# Mutating a nanobody against YoeB

The target is the putative mRNA interferase YoeB from Bacteroidota: MSFGFTSQFKKDFKKLKSENSKLSSKVMELLFSIEDCLNRPLEGIGQPELLKGNLARCYSRRINQKHRLIYTYSSKDKIELISCYGHYSDK

The starting design is a 124-residue nanobody: QVQLVESGGGLVQAGGSLKVSCAASGRTSSIYAMAWFRQAPGKEREFVSGIDDDGNTNYADSVKGRFTISRDNTKNTVSLQMDSLKPEDTAVYYCAATLIRIDPEDWDELFVYWGQGTQVTVSS

Folding the sequences together gives this model.
């Protein structure tokens, strides 16, 4: 079981930490929940959902009102963290 | 939730050796990597050494050849053997952990679990 990340996630995570350290802590809580629910990807905290359109096959979980964790499963127990700053519908 | 507790710090003469250890508890099976950072008075915290769950290690240039990191995943303990110590190694040494794969450029940015630190003092 592992979490990888994109360059965008790395950039986003820095922004979350500088904005409010509680937000980066929330991301880690979401990662624990993703790990706990590997066989049930739409269960757990953060209201997980499967995205559509150009983000198809990506999942979203809520960090707060403004921010979403976007990720995908690259295999059964490998997750790629794509972004965590802002909301995909605000683009 | 991950808790980290450091031990083994102390006072040592220049040229001497010291071993610090870090014990992880809680959700330890989720930990991908553990690392040592240090912070000297009036300076920013800096990366010292890290080890991932595959056993790959990294070292800051200032400690290469003198420090050795090791990890016992069955106990979730990481140790740092510090040899040929210099006064400039004096600092509080912090253990840190992450669930996310390590990139040398991201050591400070991706570690979110930290111990309270252990003091290492090297006298001349």
């Amino acid at each position: 079981m592992s979490f990888g990340f994109t360059s965008q996630f790395k950039k986003d995570f820095k922004k979350l930490k500088s904005e409010n350290s509680k937000l980066s802590s929330k991301v880690m809580e979401l990662l624990f929940s993703i790990e706990d629910c590997l066989n049930r990807p739409l269960e757990g905290i953060g209201q997980p959902e499967l995205l559509k359109g150009n983000l198809a096959r990506c999942y979203s979980r809520r960090i707060n009102q403004k921010h979403r964790l976007i990720y995908t499963y690259s295999s059964k127990d490998k997750i790629e963290l794509i972004s965590c700053y802002g909301h995909y519908s605000d683009k | 939730q991950v808790q980290l507790v450091e031990s083994g710090g102390g006072l040592v003469q220049a040229g001497g050796s010291l071993k610090v250890s870090c014990a992880a508890s809680g959700r330890t099976s989720s930990i991908y990597a553990m690392a040592w950072f240090r912070q000297a008075p009036g300076k920013e915290r800096e990366f010292v050494s890290g080890i991932d769950d595959d056993g790959n290690t990294n070292y800051a240039d200032s400690v290469k050849g003198r420090f050795t990191i090791s990890r016992d995943n069955t106990k979730n303990t990481v140790s740092l053997q510090m040899d040929s110590l210099k006064p400039e190694d004096t600092a509080v040494y912090y253990c840190a952990a992450t669930l996310i794969r390590i990139d040398p450029e991201d050591w400070d940015e991706l570690f979110v679990y930290w111990g309270q630190g252990t003091q290492v003092t090297v006298s001349s």

Its CDR3 loop lays Ile100, Leu110 and Val112 on a hydrophobic patch that includes target Phe5, Phe13 and Met28, while its Arg101 pairs backbones with target Phe3. On one side, acidic CDR3 residues meet target lysines; on the other, CDR1 Arg27 forms salt bridges with target Glu35 and Asp36.

Structures and binding changes alike come from a model's assessment of each variant, not from measurement. Numbering is sequential along each chain, and residues are the nanobody's unless marked as the target's. Each variant is built on and compared with the reference, the best design so far.

1. What does Asp103Gly/Glu105Asp/Glu109Arg do in CDR3? Result: predicted affinity is lower, and no reliable pose emerges. In the reference, Asp103 forms a salt bridge with target Lys10 and Glu109 lies against target Lys14, so removing acids and adding a positive charge probably mismatches this basic surface.

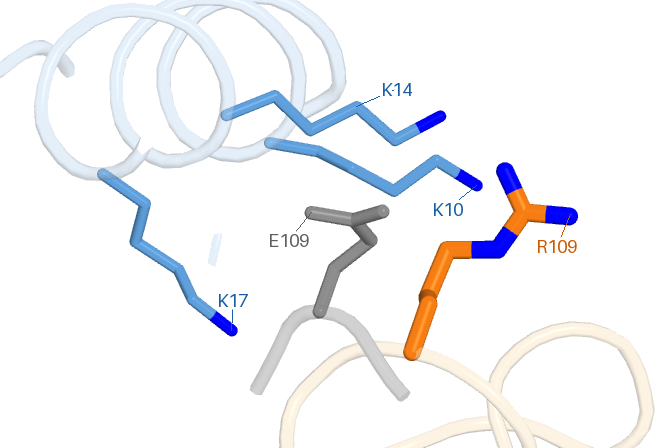
Glu109Arg near target Lys10, Lys14 and Lys17, with the old side chain gray, the new one orange and target residues blue. The close-ups each come from a single predicted structure, whose polar contacts are dashed; the text follows the consensus of the predictions, so the two can differ.

2. How does Asp106Leu/Asp108Trp/Tyr113Val fare? Result: it is predicted to bind worse, and its placement is uncertain. Leucine cannot keep the salt bridge from Asp106 to target Lys10, and valine offers target Phe32 less surface than tyrosine. Asp108 only grazes the target in the reference.

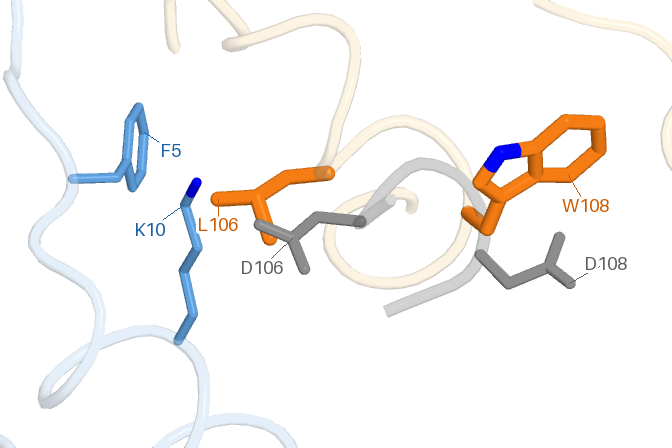
Asp106Leu and Asp108Trp with target Phe5 and Lys10.

3. What about the hydrophobic exchanges Leu99Val/Val112Met/Tyr113Phe? Result: they are predicted to be tolerated, without gain, so the reference stays. Positions 99 and 113 still touch target Phe32. Met112 loses target Phe13 while Phe113 gains target Met28, perhaps an even trade.

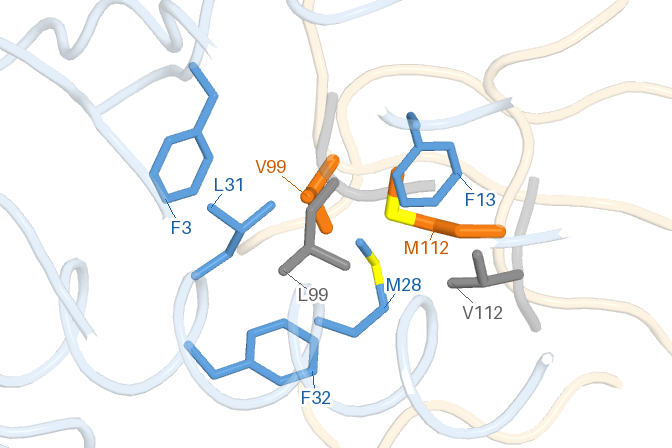
Leu99Val and Val112Met with target Phe13, Met28 and Phe32.

4. What follows from Ser29Gly/Leu110His? Result: the pair is predicted to be damaging and gives no dependable pose. Ser29 has no steady contact to lose, but Leu110 rests on target Phe5 and Phe13, which probably suit a polar histidine poorly.

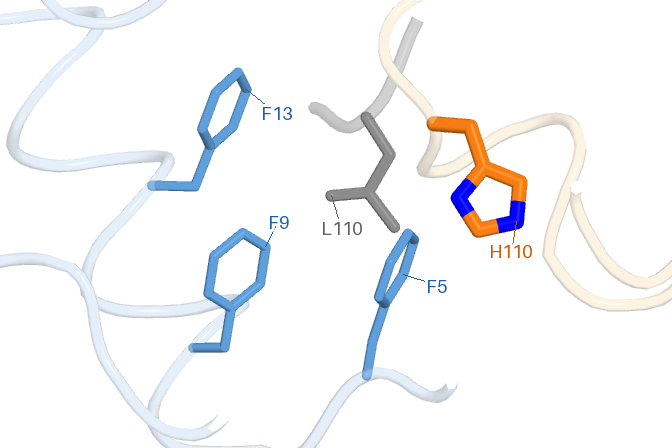
Leu110His with target Phe5, Phe9 and Phe13.

5. How does Ile100Leu/Phe111Met/Val112Met affect binding? Result: predicted affinity is far higher, and this becomes the reference. Leu100 keeps only target Phe5 among isoleucine's partners, while positions 111 and 112 keep theirs. Nearby, Leu99 gains target Leu31, Ile102 gains target Phe5, and Leu110 shifts from target Phe13 to Lys10. The loop may settle better overall, but no single mutation can be credited.

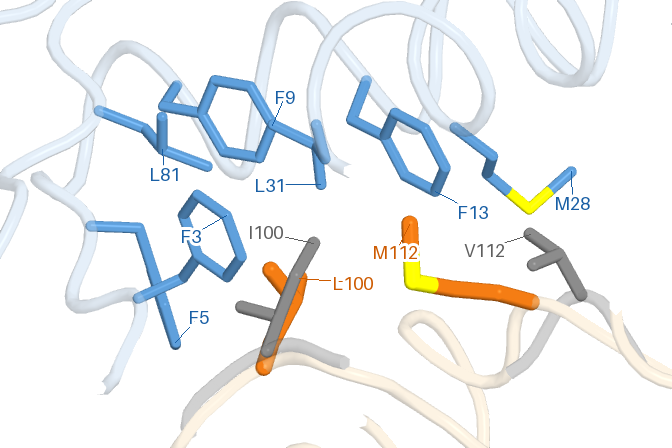
Ile100Leu and Val112Met with target Phe5, Phe13, Met28 and Leu31.

6. What happens with Ser30Gln/Asp106Tyr? Result: the variant is predicted to bind far worse and cannot be placed reliably. Tyrosine lacks the charge that pairs with target Lys10, and glutamine may be too long to mimic the hydrogen bond from Ser30 to target Glu35.

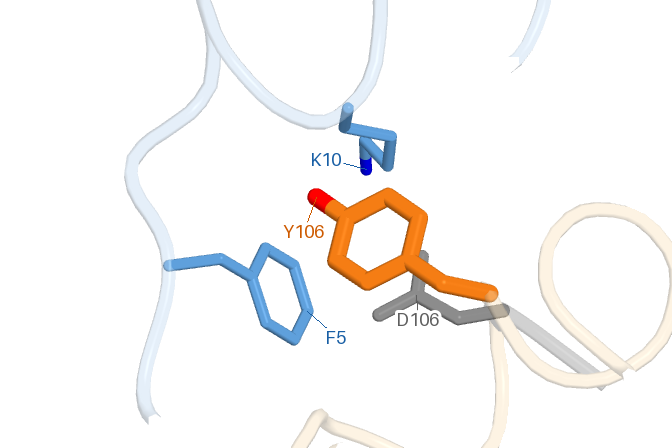
Asp106Tyr, laid onto the reference's pose, with target Phe5 and Lys10.

7. Where does Arg27Leu/Leu99Ile/Arg101Tyr lead? Result: predicted affinity is much lower, with no clear pose. Leu27 cannot form salt bridges with target Glu35 and Asp36, a likely cost. The other mutations may disturb packing on target Leu31 and the hydrogen bond from Arg101 to target Ser2.

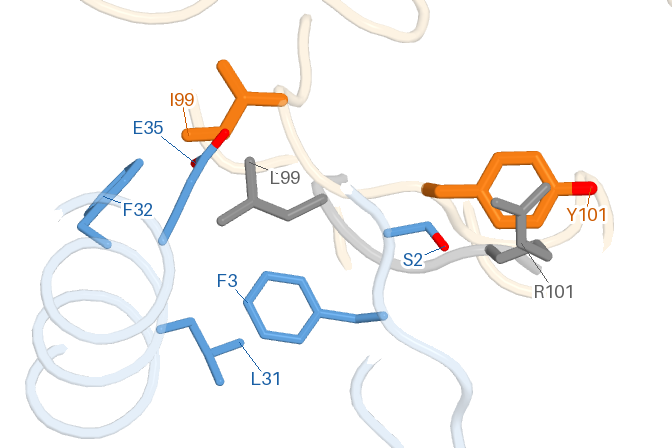
Arg101Tyr and Leu99Ile with target Ser2, Phe3, Leu31 and Phe32.

8. What comes of Asp53Arg/Glu109Asp? Result: it is predicted to bind better and is carried forward. CDR2 position 53, previously without a steady partner, now hydrogen-bonds to the backbone of target Met1. The shorter Asp109 keeps the salt bridge to target Lys14 and adds one to target Lys10. Either mutation could supply the gain.

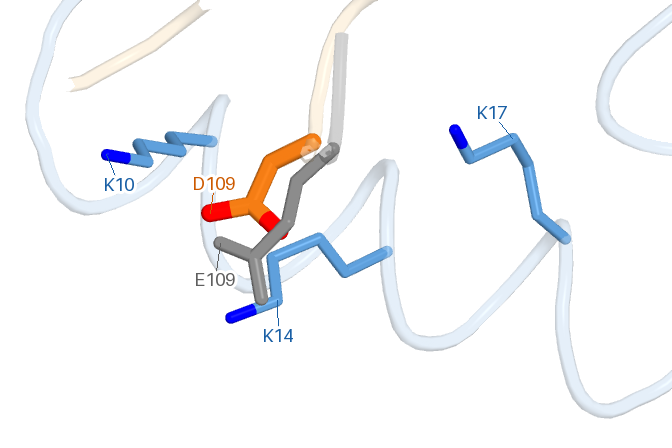
Glu109Asp with target Lys10, Lys14 and Lys17.

9. How does Arg27Lys/Arg53Ser compare? Result: it is predicted to be severely damaging. Lys27 pairs with target Asp36 but no longer with target Glu35, suggesting that arginine's broad tip spans the two acids better. Ser53 also loses the bond to target Met1.

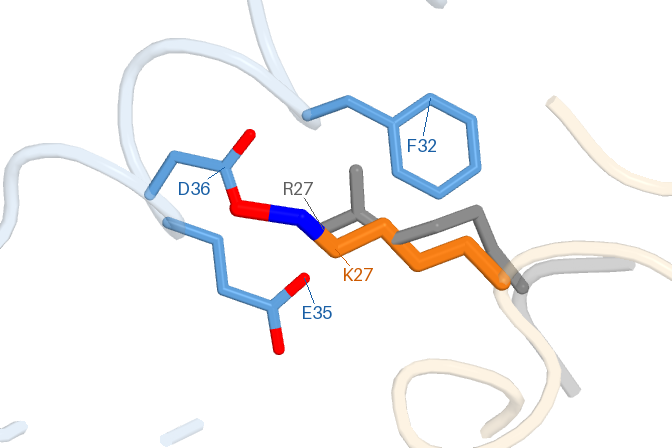
Arg27Lys with target Phe32, Glu35 and Asp36.

10. What is the effect of Leu99Asp/Asp109Asn/Tyr113Gly? Result: predicted affinity is far lower, and the pose is unresolved. Plausibly all three hurt: aspartate brings charge toward target Leu31 and Phe32, asparagine cannot form salt bridges with the lysines, and glycine removes the ring covering target Met28 and Phe32.

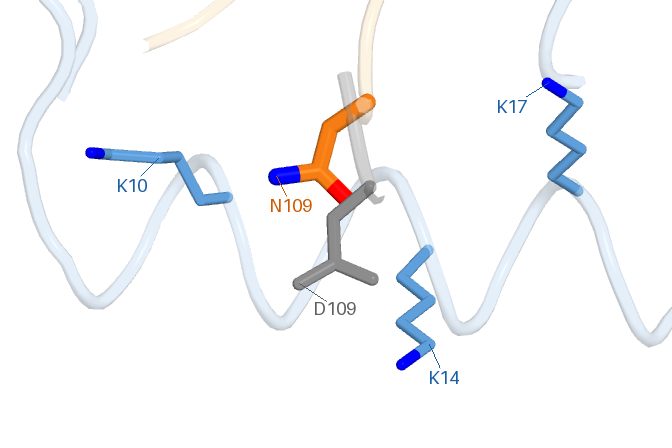
Asp109Asn with target Lys10, Lys14 and Lys17.

11. What does Asp103Gly/Asp108Asn change? Result: the pair is predicted to be advantageous and joins the reference. Asp103 no longer has its starting salt bridge, and neither position steadily touches the target before or after. Glu105 gains a backbone hydrogen bond with target Lys10, perhaps through a loop adjustment; the contacts explain little more.

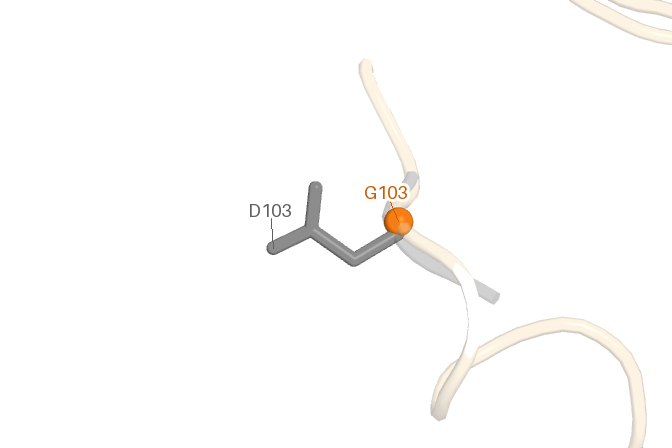
Asp103Gly, with no target residue close enough to draw.

12. How does Arg53Tyr/Leu99Ile/Leu110Ile turn out? Result: it is predicted to bind much worse. Packing actually spreads, with Ile99 reaching target Phe3 and Ile110 target Phe13, but Tyr53 loses the bond to target Met1. That loss, or an awkward fit of the β-branched isoleucines, may outweigh the added contact.

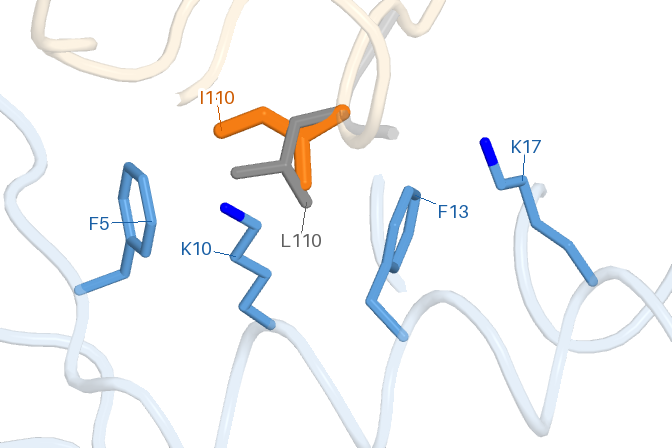
Leu110Ile with target Phe5, Lys10 and Phe13.

13. What about Leu100Asp/Tyr113Arg? Result: far worse binding is predicted, with no trustworthy pose. In the reference, Leu100 lies on target Phe5 and Tyr113 on target Met28 and Phe32. Charged replacements would probably have to shed water there for little return.

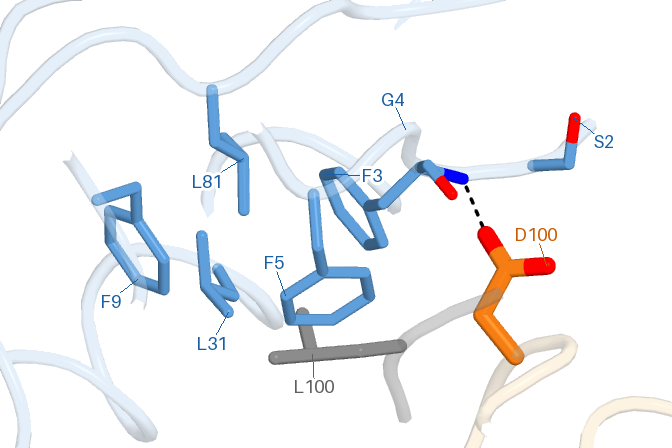
Leu100Asp with target Phe3, Phe5, Phe9 and Leu31.

14. How does Arg27Leu/Glu105Trp/Asp109Ser perform? Result: predicted affinity is much lower. Leu27 and Ser109 still touch target Phe32 and Lys14 respectively, but their salt bridges vanish, and Trp105 loses the backbone bond with target Lys10. Packing alone seems a poor substitute for these polar links.

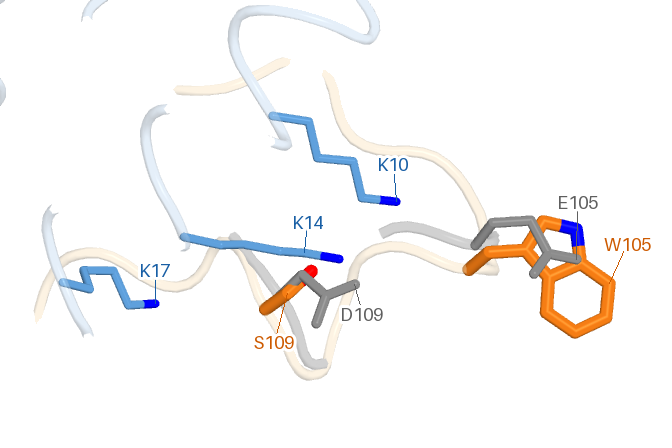
Asp109Ser and Glu105Trp with target Lys10, Lys14 and Lys17.

15. What does Arg101Pro/Asp109Glu bring? Result: it is predicted to be highly damaging. Proline, which has no backbone NH, loses the pairing with target Phe3, along with the bond to target Ser2. Glu109 drops the salt bridge to target Lys10, and the hydrogen bonds of Arg53 and Glu105 disappear too.

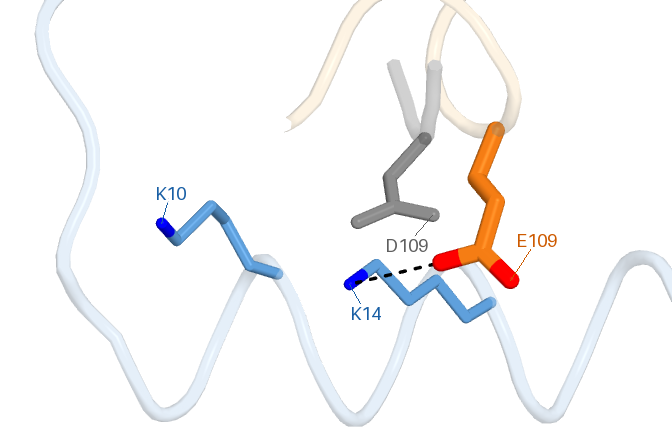
Asp109Glu with target Lys10 and Lys14.

16. And Ser30Asp/Glu105Asp? Result: this variant is predicted to bind far worse. Asp105 keeps the backbone bond with target Lys10, so the likelier cause is Asp30, which replaces a hydrogen bond to target Glu35 with a close approach of like charges.

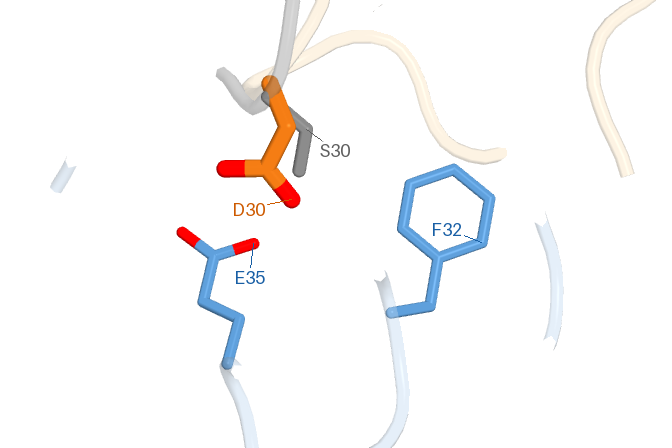
Ser30Asp with target Phe32 and Glu35.

17. What happens with Arg27Asn/Leu99Tyr/Tyr113Trp? Result: predicted affinity is lower. Asn27 loses the salt bridges, and positions 30 and 113 leave target Phe32. New contacts, including Tyr99 on target Phe3 and a hydrogen bond from Ser29 to target Glu35, may partly compensate.

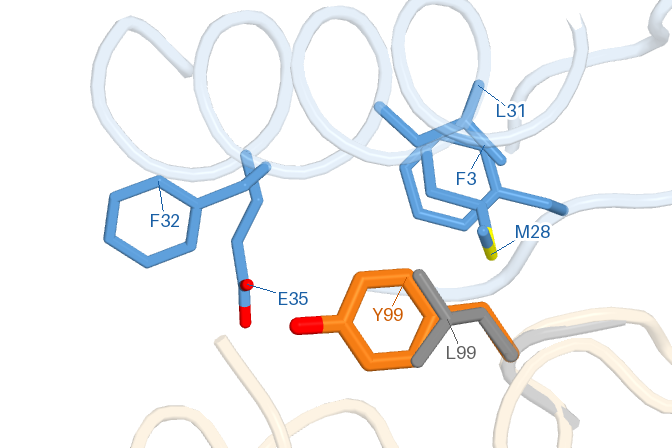
Leu99Tyr with target Phe3, Leu31 and Phe32.

18. How does Arg101Trp/Glu105Ile/Asp109Glu fare? Result: it is predicted to bind much worse. Trp101 preserves backbone pairing with target Phe3 but loses the bond to target Ser2. Ile105 only brushes target Lys10 and Glu109 forms no salt bridge here, so several polar losses probably add up.

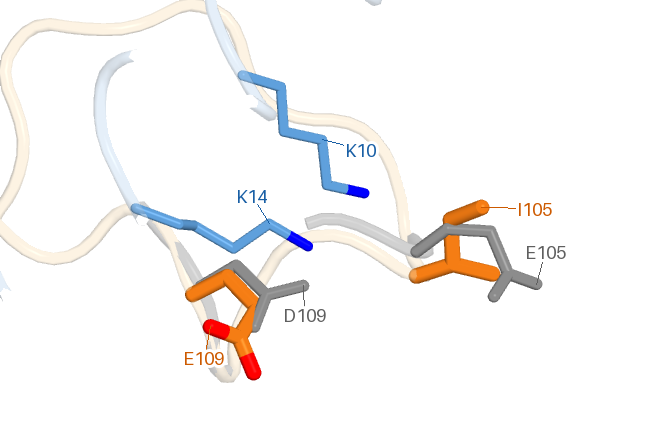
Asp109Glu and Glu105Ile with target Lys10 and Lys14.

The best design is variant 11, which carries Asp53Arg/Ile100Leu/Asp103Gly/Asp108Asn/Glu109Asp/Phe111Met/Val112Met and is predicted to bind far better than the start, with a confidently modelled interface: QVQLVESGGGLVQAGGSLKVSCAASGRTSSIYAMAWFRQAPGKEREFVSGIDRDGNTNYADSVKGRFTISRDNTKNTVSLQMDSLKPEDTAVYYCAATLLRIGPEDWNDLMMYWGQGTQVTVSS

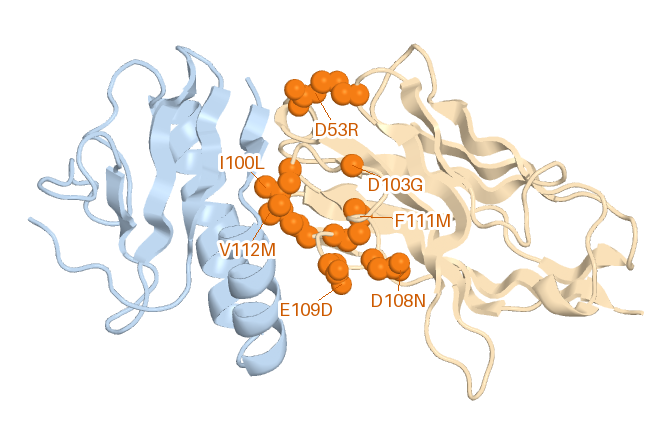
The final complex, with the target pale blue, the binder pale orange and side chains that differ from the start as orange spheres.

Against this target, the predictions favor a hydrophobic center between oppositely charged flanks. Leu99, Leu100, Ile102, Leu110, Met112 and Tyr113 cover target Phe5, Phe13, Met28, Leu31 and Phe32, where fit seems to matter more than added contacts. On the target's acidic flank they favor Arg27 for salt bridges and a small, neutral hydrogen-bonding Ser30; facing the target's lysines, they favor the short acids Asp106 and Asp109. Arg101 and Arg53 hold the target's N-terminal segment through hydrogen bonds.

The predictions disfavor polar or charged side chains in the center, an acid at 30, proline at 101, and giving up the salt bridges at 27, 106 or 109. Because every variant combines mutations, each of these preferences remains an inference.